Biochemist: The target is PqqD, the pyrroloquinoline quinone biosynthesis peptide chaperone from Pseudomonadota: MKNTSVTLHSVPRLKPHMRLRLDKVRNVWSIQAPEKMFVLDAPSHAIASRCTGETTVERIVEELHSIFSGADRDTIAEDVISQLQDFVDKGVVEI

The starting binder is a nanobody: QVQLVESGGGLVQPGRSLRLSCAASGYTISNKYSAWYRQAPGKQRELVASIALFDYTEYADSVKGRFTISRDNGKNTVYLQMNSLKPEDTAVYYCNVGIFQYWGQGTQVTVSS

Where does it sit?

Structural biologist: Its CDR2 lies against a largely helical surface, where the target's nonpolar P43, L64, F68, I76 and V80 adjoin the acidic D41 and D79. Numbering is sequential along each chain, without an antibody scheme. All structures and binding effects here are computed estimates, untested by experiment. Each design is compared with the baseline, the best so far.

Biochemist: What happens with Y to W at position 56 and F to I at 100? In CDR2, Y56 touches the target's A42, P43 and F68; in CDR3, F100 touches its R26 and V28.

Structural biologist: The design underperforms in silico. W56 loses A42, and I100 only grazes R26. Reduced packing probably matters, though either replacement could be responsible.

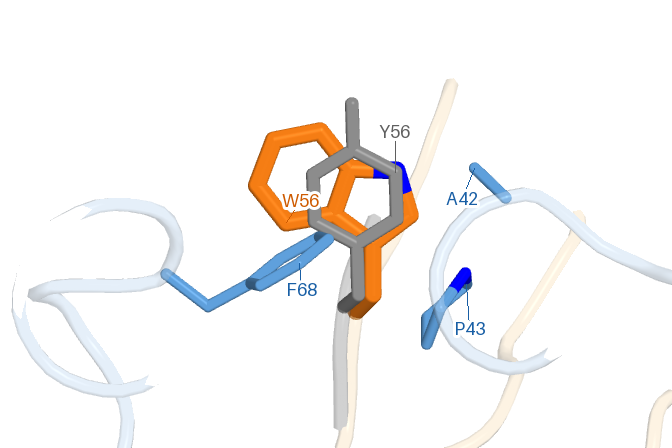
Y to W at 56 near the target's A42, P43 and F68, with old side chains gray, new ones orange and target residues blue. These views use one predicted model apiece and draw its polar contacts as dashes; the discussion ignores those that don't recur across predictions.

Biochemist: And D to G at 55, a CDR2 residue without lasting target contact?

Structural biologist: That is expected to be a weaker binder. G55 makes no lasting contact either. The binder's N31 gains a hydrogen bond to D79, but its Y33 leaves D41 and its F100 leaves R26. Glycine may loosen the loop.

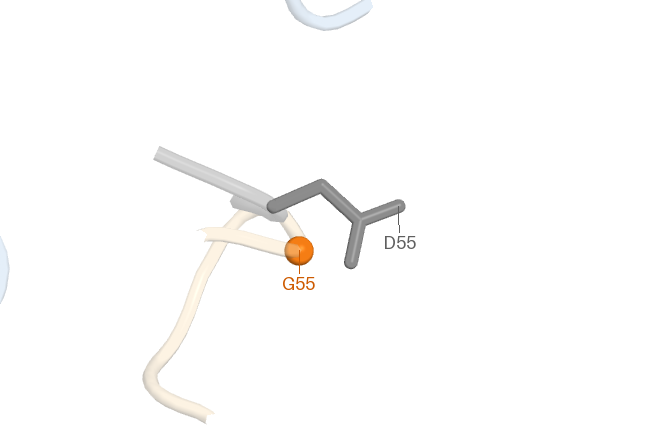
D to G at 55, with no target residue near enough to draw.

Biochemist: Suppose D to G at 55 comes with N to H at 31 and Y to R at 33? In CDR1, N31 brushes the target's D79 and Y33 rests against D41.

Structural biologist: This outperforms in silico and becomes the baseline. The pose shifts: H31 contacts E78 and hydrogen-bonds to D79, R33 forms a salt bridge with D41, and G55 grazes D79. The binder's Y27 and K32 gain hydrogen bonds to D86 and S82, respectively, while its A52 and Y56 lose some packing. Since G55 alone was unfavorable, the CDR1 pair plausibly helps by complementing the acidic surface.

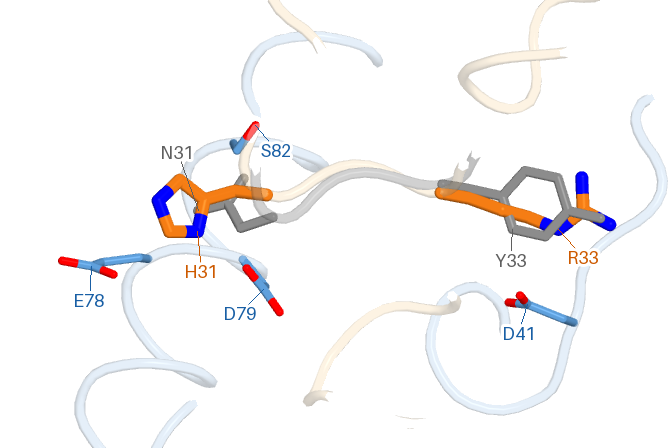
N to H at 31 and Y to R at 33, superposed near the target's D41, E78, D79 and S82.

Biochemist: What about L to R at 53 and Y to Q at 102? In CDR2, L53 contacts the target's P43, D79 and Q83; in CDR3, Y102 hydrogen-bonds to its K90.

Structural biologist: A far weaker binder is expected, with no reliable placement on the target. Arginine may fit poorly in leucine's space despite the nearby acid, but the effects aren't separated here.

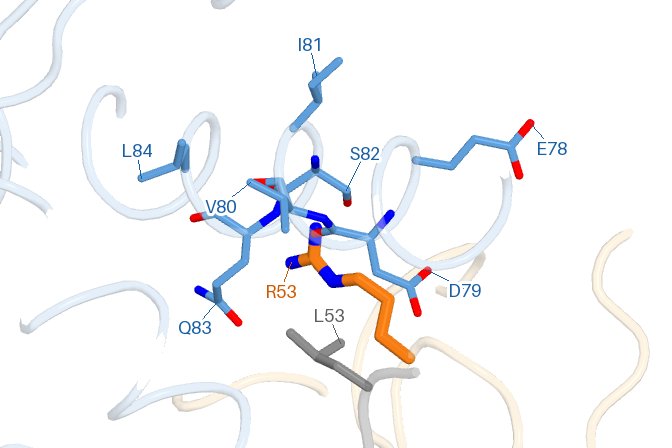
L to R at 53, overlaid on the earlier pose near the target's D79, S82 and Q83.

Biochemist: Take F to L at 54 with Y to S at 102. Y102 bonds to K90, while F54 in CDR2 nestles among the target's P43, I47, L64, F68, I76, D79 and V80, its backbone hydrogen-bonding to D79.

Structural biologist: It underperforms badly in silico, and its pose is uncertain. Leucine may underfill that pocket, and serine is probably too short to reach K90.

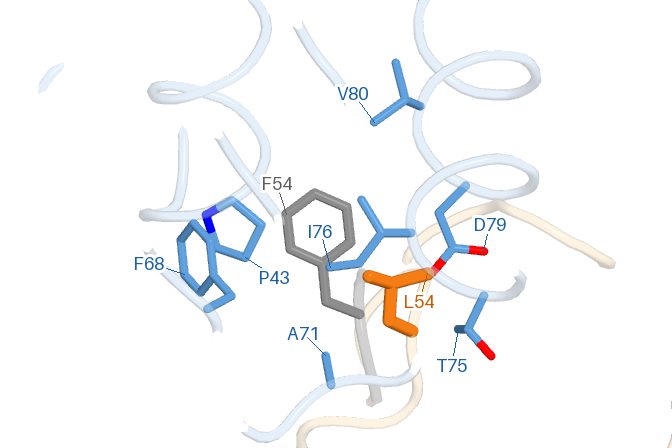
F to L at 54, overlaid on the earlier pose near the target's P43, F68, I76 and V80.

Biochemist: How about F to M at 100 and Y to G at 102? F100 now lies against the target's F38, D86, F87, K90 and V92, and Y102 bonds to K90.

Structural biologist: We expect a weaker binder. Neither new residue holds a contact, although the binder's I99 picks up D86 and K90. The aromatic rings probably hold this loop against the target.

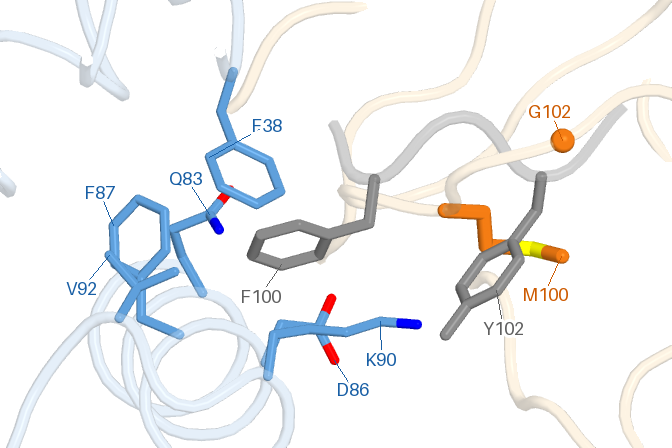
F to M at 100 and Y to G at 102, near the target's F38, F87, K90 and V92.

Biochemist: And Y to Q at 102 alone, replacing that partner of K90?

Structural biologist: It underperforms in silico. Q102 makes no stable contact, and the binder's F100 loses F87 and V92, though its A52 gains P43. Tyrosine seems to steady its neighbor as well as reach the lysine. The drop is smaller than with R53 included, suggesting that arginine added its own penalty.

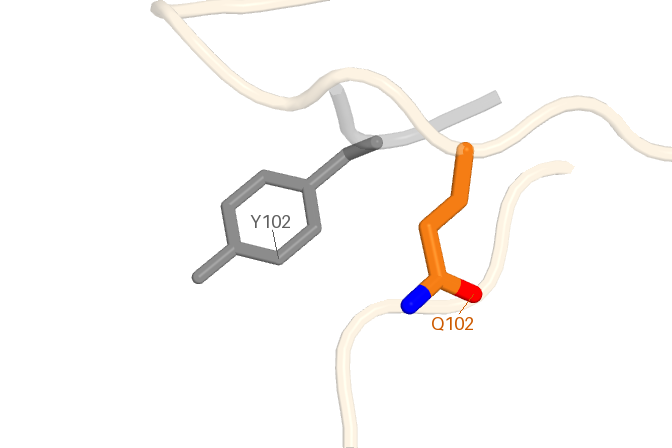
Y to Q at 102, superposed, with no target residue within drawing range.

Biochemist: Consider H to N at 31, A to V at 52 and I to E at 99. H31 engages the target's E78 and D79, A52 in CDR2 skims D41 and P43, and I99 in CDR3 touches F87.

Structural biologist: The design is expected to be a much weaker binder, without a dependable pose. Glutamate beside a nonpolar ring on an acidic surface is a plausible culprit, but it isn't isolated.

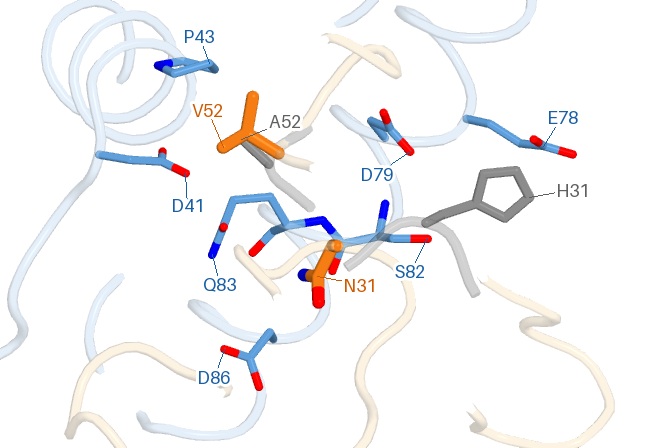
H to N at 31 and A to V at 52, near the target's D41, P43, E78 and D79.

Biochemist: What of L to P at 53, I to L at 99 and Q to E at 101? L53 contacts P43, D79 and Q83, I99 contacts F87, and Q101 in CDR3 has no regular partner.

Structural biologist: In silico, it underperforms by a wide margin. The pose moves, P53 retains only D79, and L99 keeps F87. E101 meets K90 but also the like-charged D86, which the binder's Y27 abandons. Repulsion and lost packing probably outweigh new contacts by the binder's R33 and Y56.

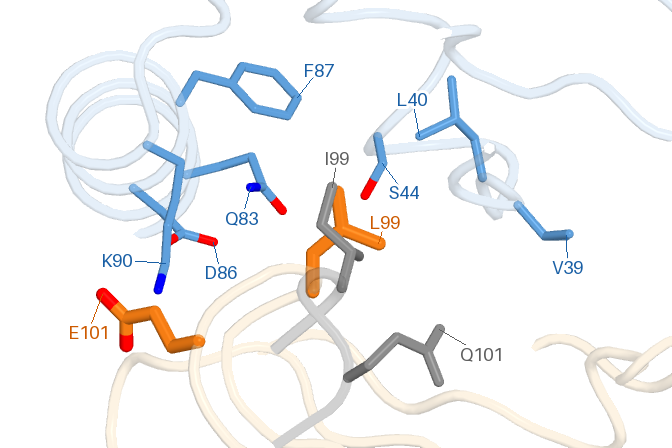
I to L at 99 and Q to E at 101, near the target's D86, F87 and K90.

Biochemist: And A to L at 52, where alanine only skims the target's D41 and P43?

Structural biologist: That is expected to be a stronger binder, and it becomes the baseline. L52 settles against both residues, so the longer nonpolar side chain probably fills a gap.

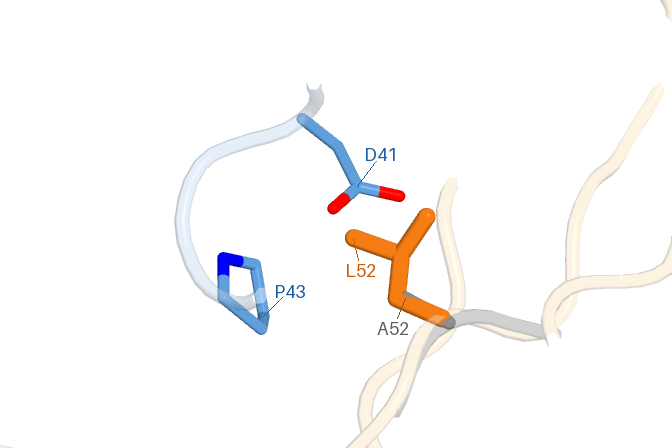
A to L at 52, beside the target's D41 and P43.

Biochemist: What about L to T at 53, Y to H at 56 and Y to F at 102? L53 touches P43, D79 and Q83, Y56 touches F68, and Y102 bonds to K90.

Structural biologist: It underperforms severely in silico, with no trustworthy pose. Phenylalanine lacks the hydroxyl for that bond, and threonine and histidine offer less nonpolar surface. Any of these could contribute.

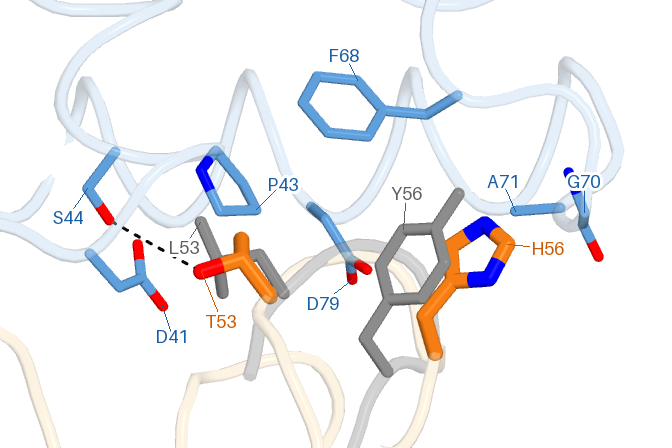
L to T at 53 and Y to H at 56, near the target's P43, F68 and D79.

Biochemist: Then Y to I at 56 with Q to G at 101? Y56 leans on the target's F68, and Q101 has no regular partner.

Structural biologist: This design outperforms in silico and takes over as baseline. I56 reaches both P43 and F68, G101 stays free, and the binder's H31 gains a backbone hydrogen bond to S82. Isoleucine may fit this patch better, or glycine may ease CDR3's shape.

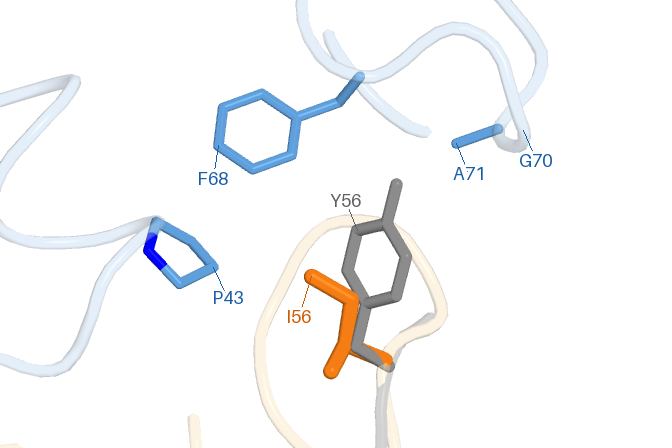
Y to I at 56, near the target's P43 and F68.

Biochemist: How do H to N at 31 and F to Y at 100 fare? H31 bonds to the target's E78, D79 and S82; F100 contacts F38, D86, F87, K90 and V92.

Structural biologist: The expectation is a weaker binder. N31 still bonds to D79 but loses E78. Y100 gains a hydrogen bond to D86 while losing F87 and V92, and the binder's K32 loses S82 and its salt bridge with D86. The new bond apparently cannot repay those losses.

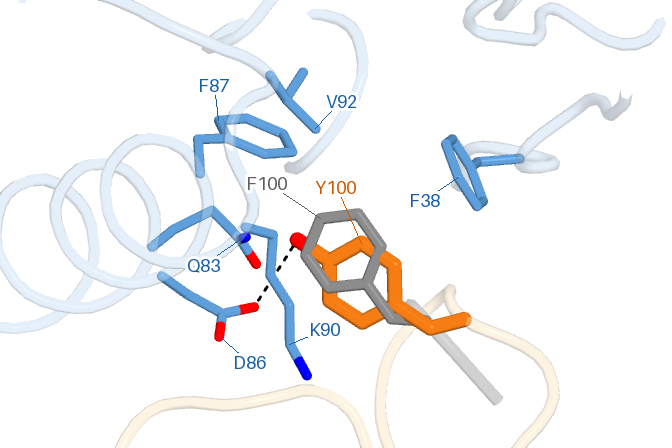
F to Y at 100, near the target's F38, D86, F87 and V92.

Biochemist: And F to W at 54, in the pocket lined by the target's P43, I47, L64, F68, I76 and V80?

Structural biologist: A much weaker binder is expected. W54 keeps most contacts, including the backbone bond to D79, but trades V80 for A71, and the binder's K32 loses its packing on S82 and salt bridge with D86. The larger ring may displace the binder, though the contacts only partly explain so large a drop.

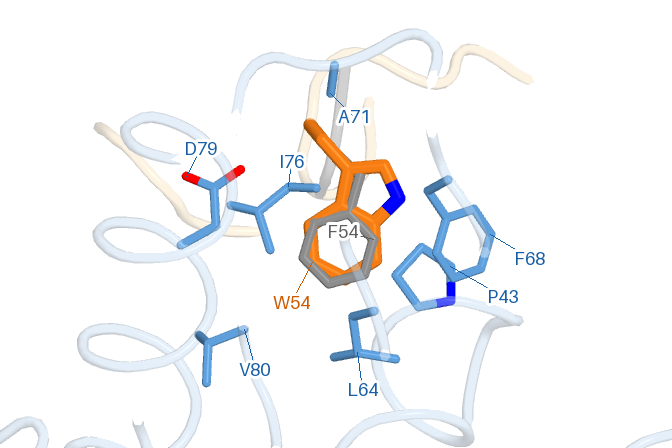
F to W at 54, among the target's P43, L64, F68, A71, I76 and V80.

Biochemist: What about F to Y at 100 with Y to E at 102? F100 occupies the patch around F38 and F87, and Y102 bonds to K90.

Structural biologist: It underperforms heavily in silico. Neither new residue keeps a contact, and the binder's Y27 and K32 lose interactions with D86. An opposite charge alone seems insufficient to hold K90.

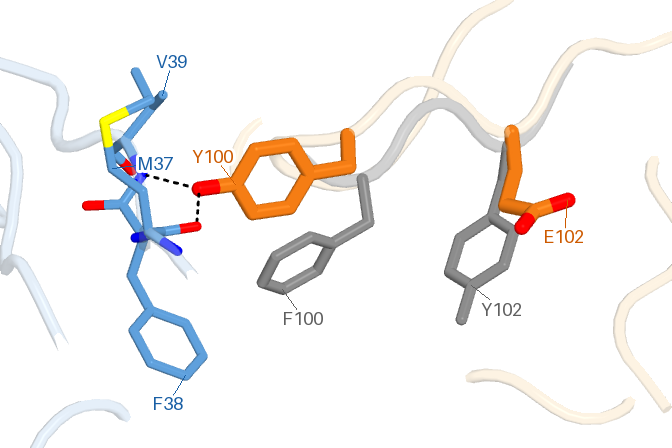
F to Y at 100 and Y to E at 102, superposed near the target's M37, F38 and V39.

Biochemist: And Y to L at 27 with L to Q at 53? In CDR1, Y27 touches and hydrogen-bonds to D86; L53 contacts P43, D79 and Q83.

Structural biologist: That is expected to be a far weaker binder, and its position is unresolved. Leucine's side chain cannot make the hydrogen bond, and glutamine adds polarity beside P43; either may matter.

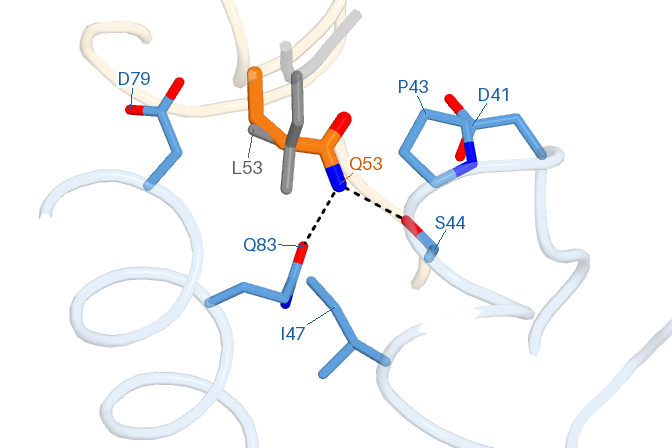
L to Q at 53, near the target's P43, D79 and Q83.

Biochemist: Which design is best overall?

Structural biologist: The one carrying H31, R33, L52, G55, I56 and G101, which far outperforms the start in silico and has a confidently modelled interface: QVQLVESGGGLVQPGRSLRLSCAASGYTISHKRSAWYRQAPGKQRELVASILLFGITEYADSVKGRFTISRDNGKNTVYLQMNSLKPEDTAVYYCNVGIFGYWGQGTQVTVSS

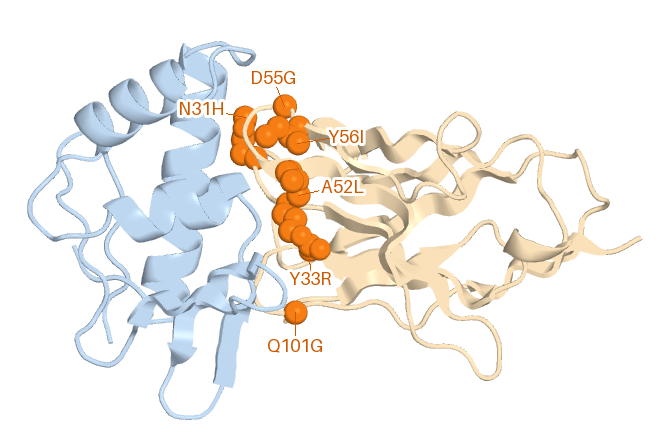
The final complex, with the target pale blue, the binder pale orange and side chains differing from the start as orange spheres.

Biochemist: So what does this target want?

Structural biologist: The predictions favor phenylalanine at binder position 54 in the nonpolar pocket, flanked by aliphatic L52, L53 and I56 around the target's P43. In CDR1, they favor hydrogen-bond donors and positive charges facing acids: H31 at E78 and D79, R33 at D41, and Y27 and K32 at D86. In CDR3, they favor I99 and F100 against the target's F87, with Y102 reaching K90.

They disfavor tryptophan at 54 and glutamine at 102. On the less certain evidence of combined replacements, they also argue against shrinking 54, replacing L53 or F100, and adding acidic residues to CDR3.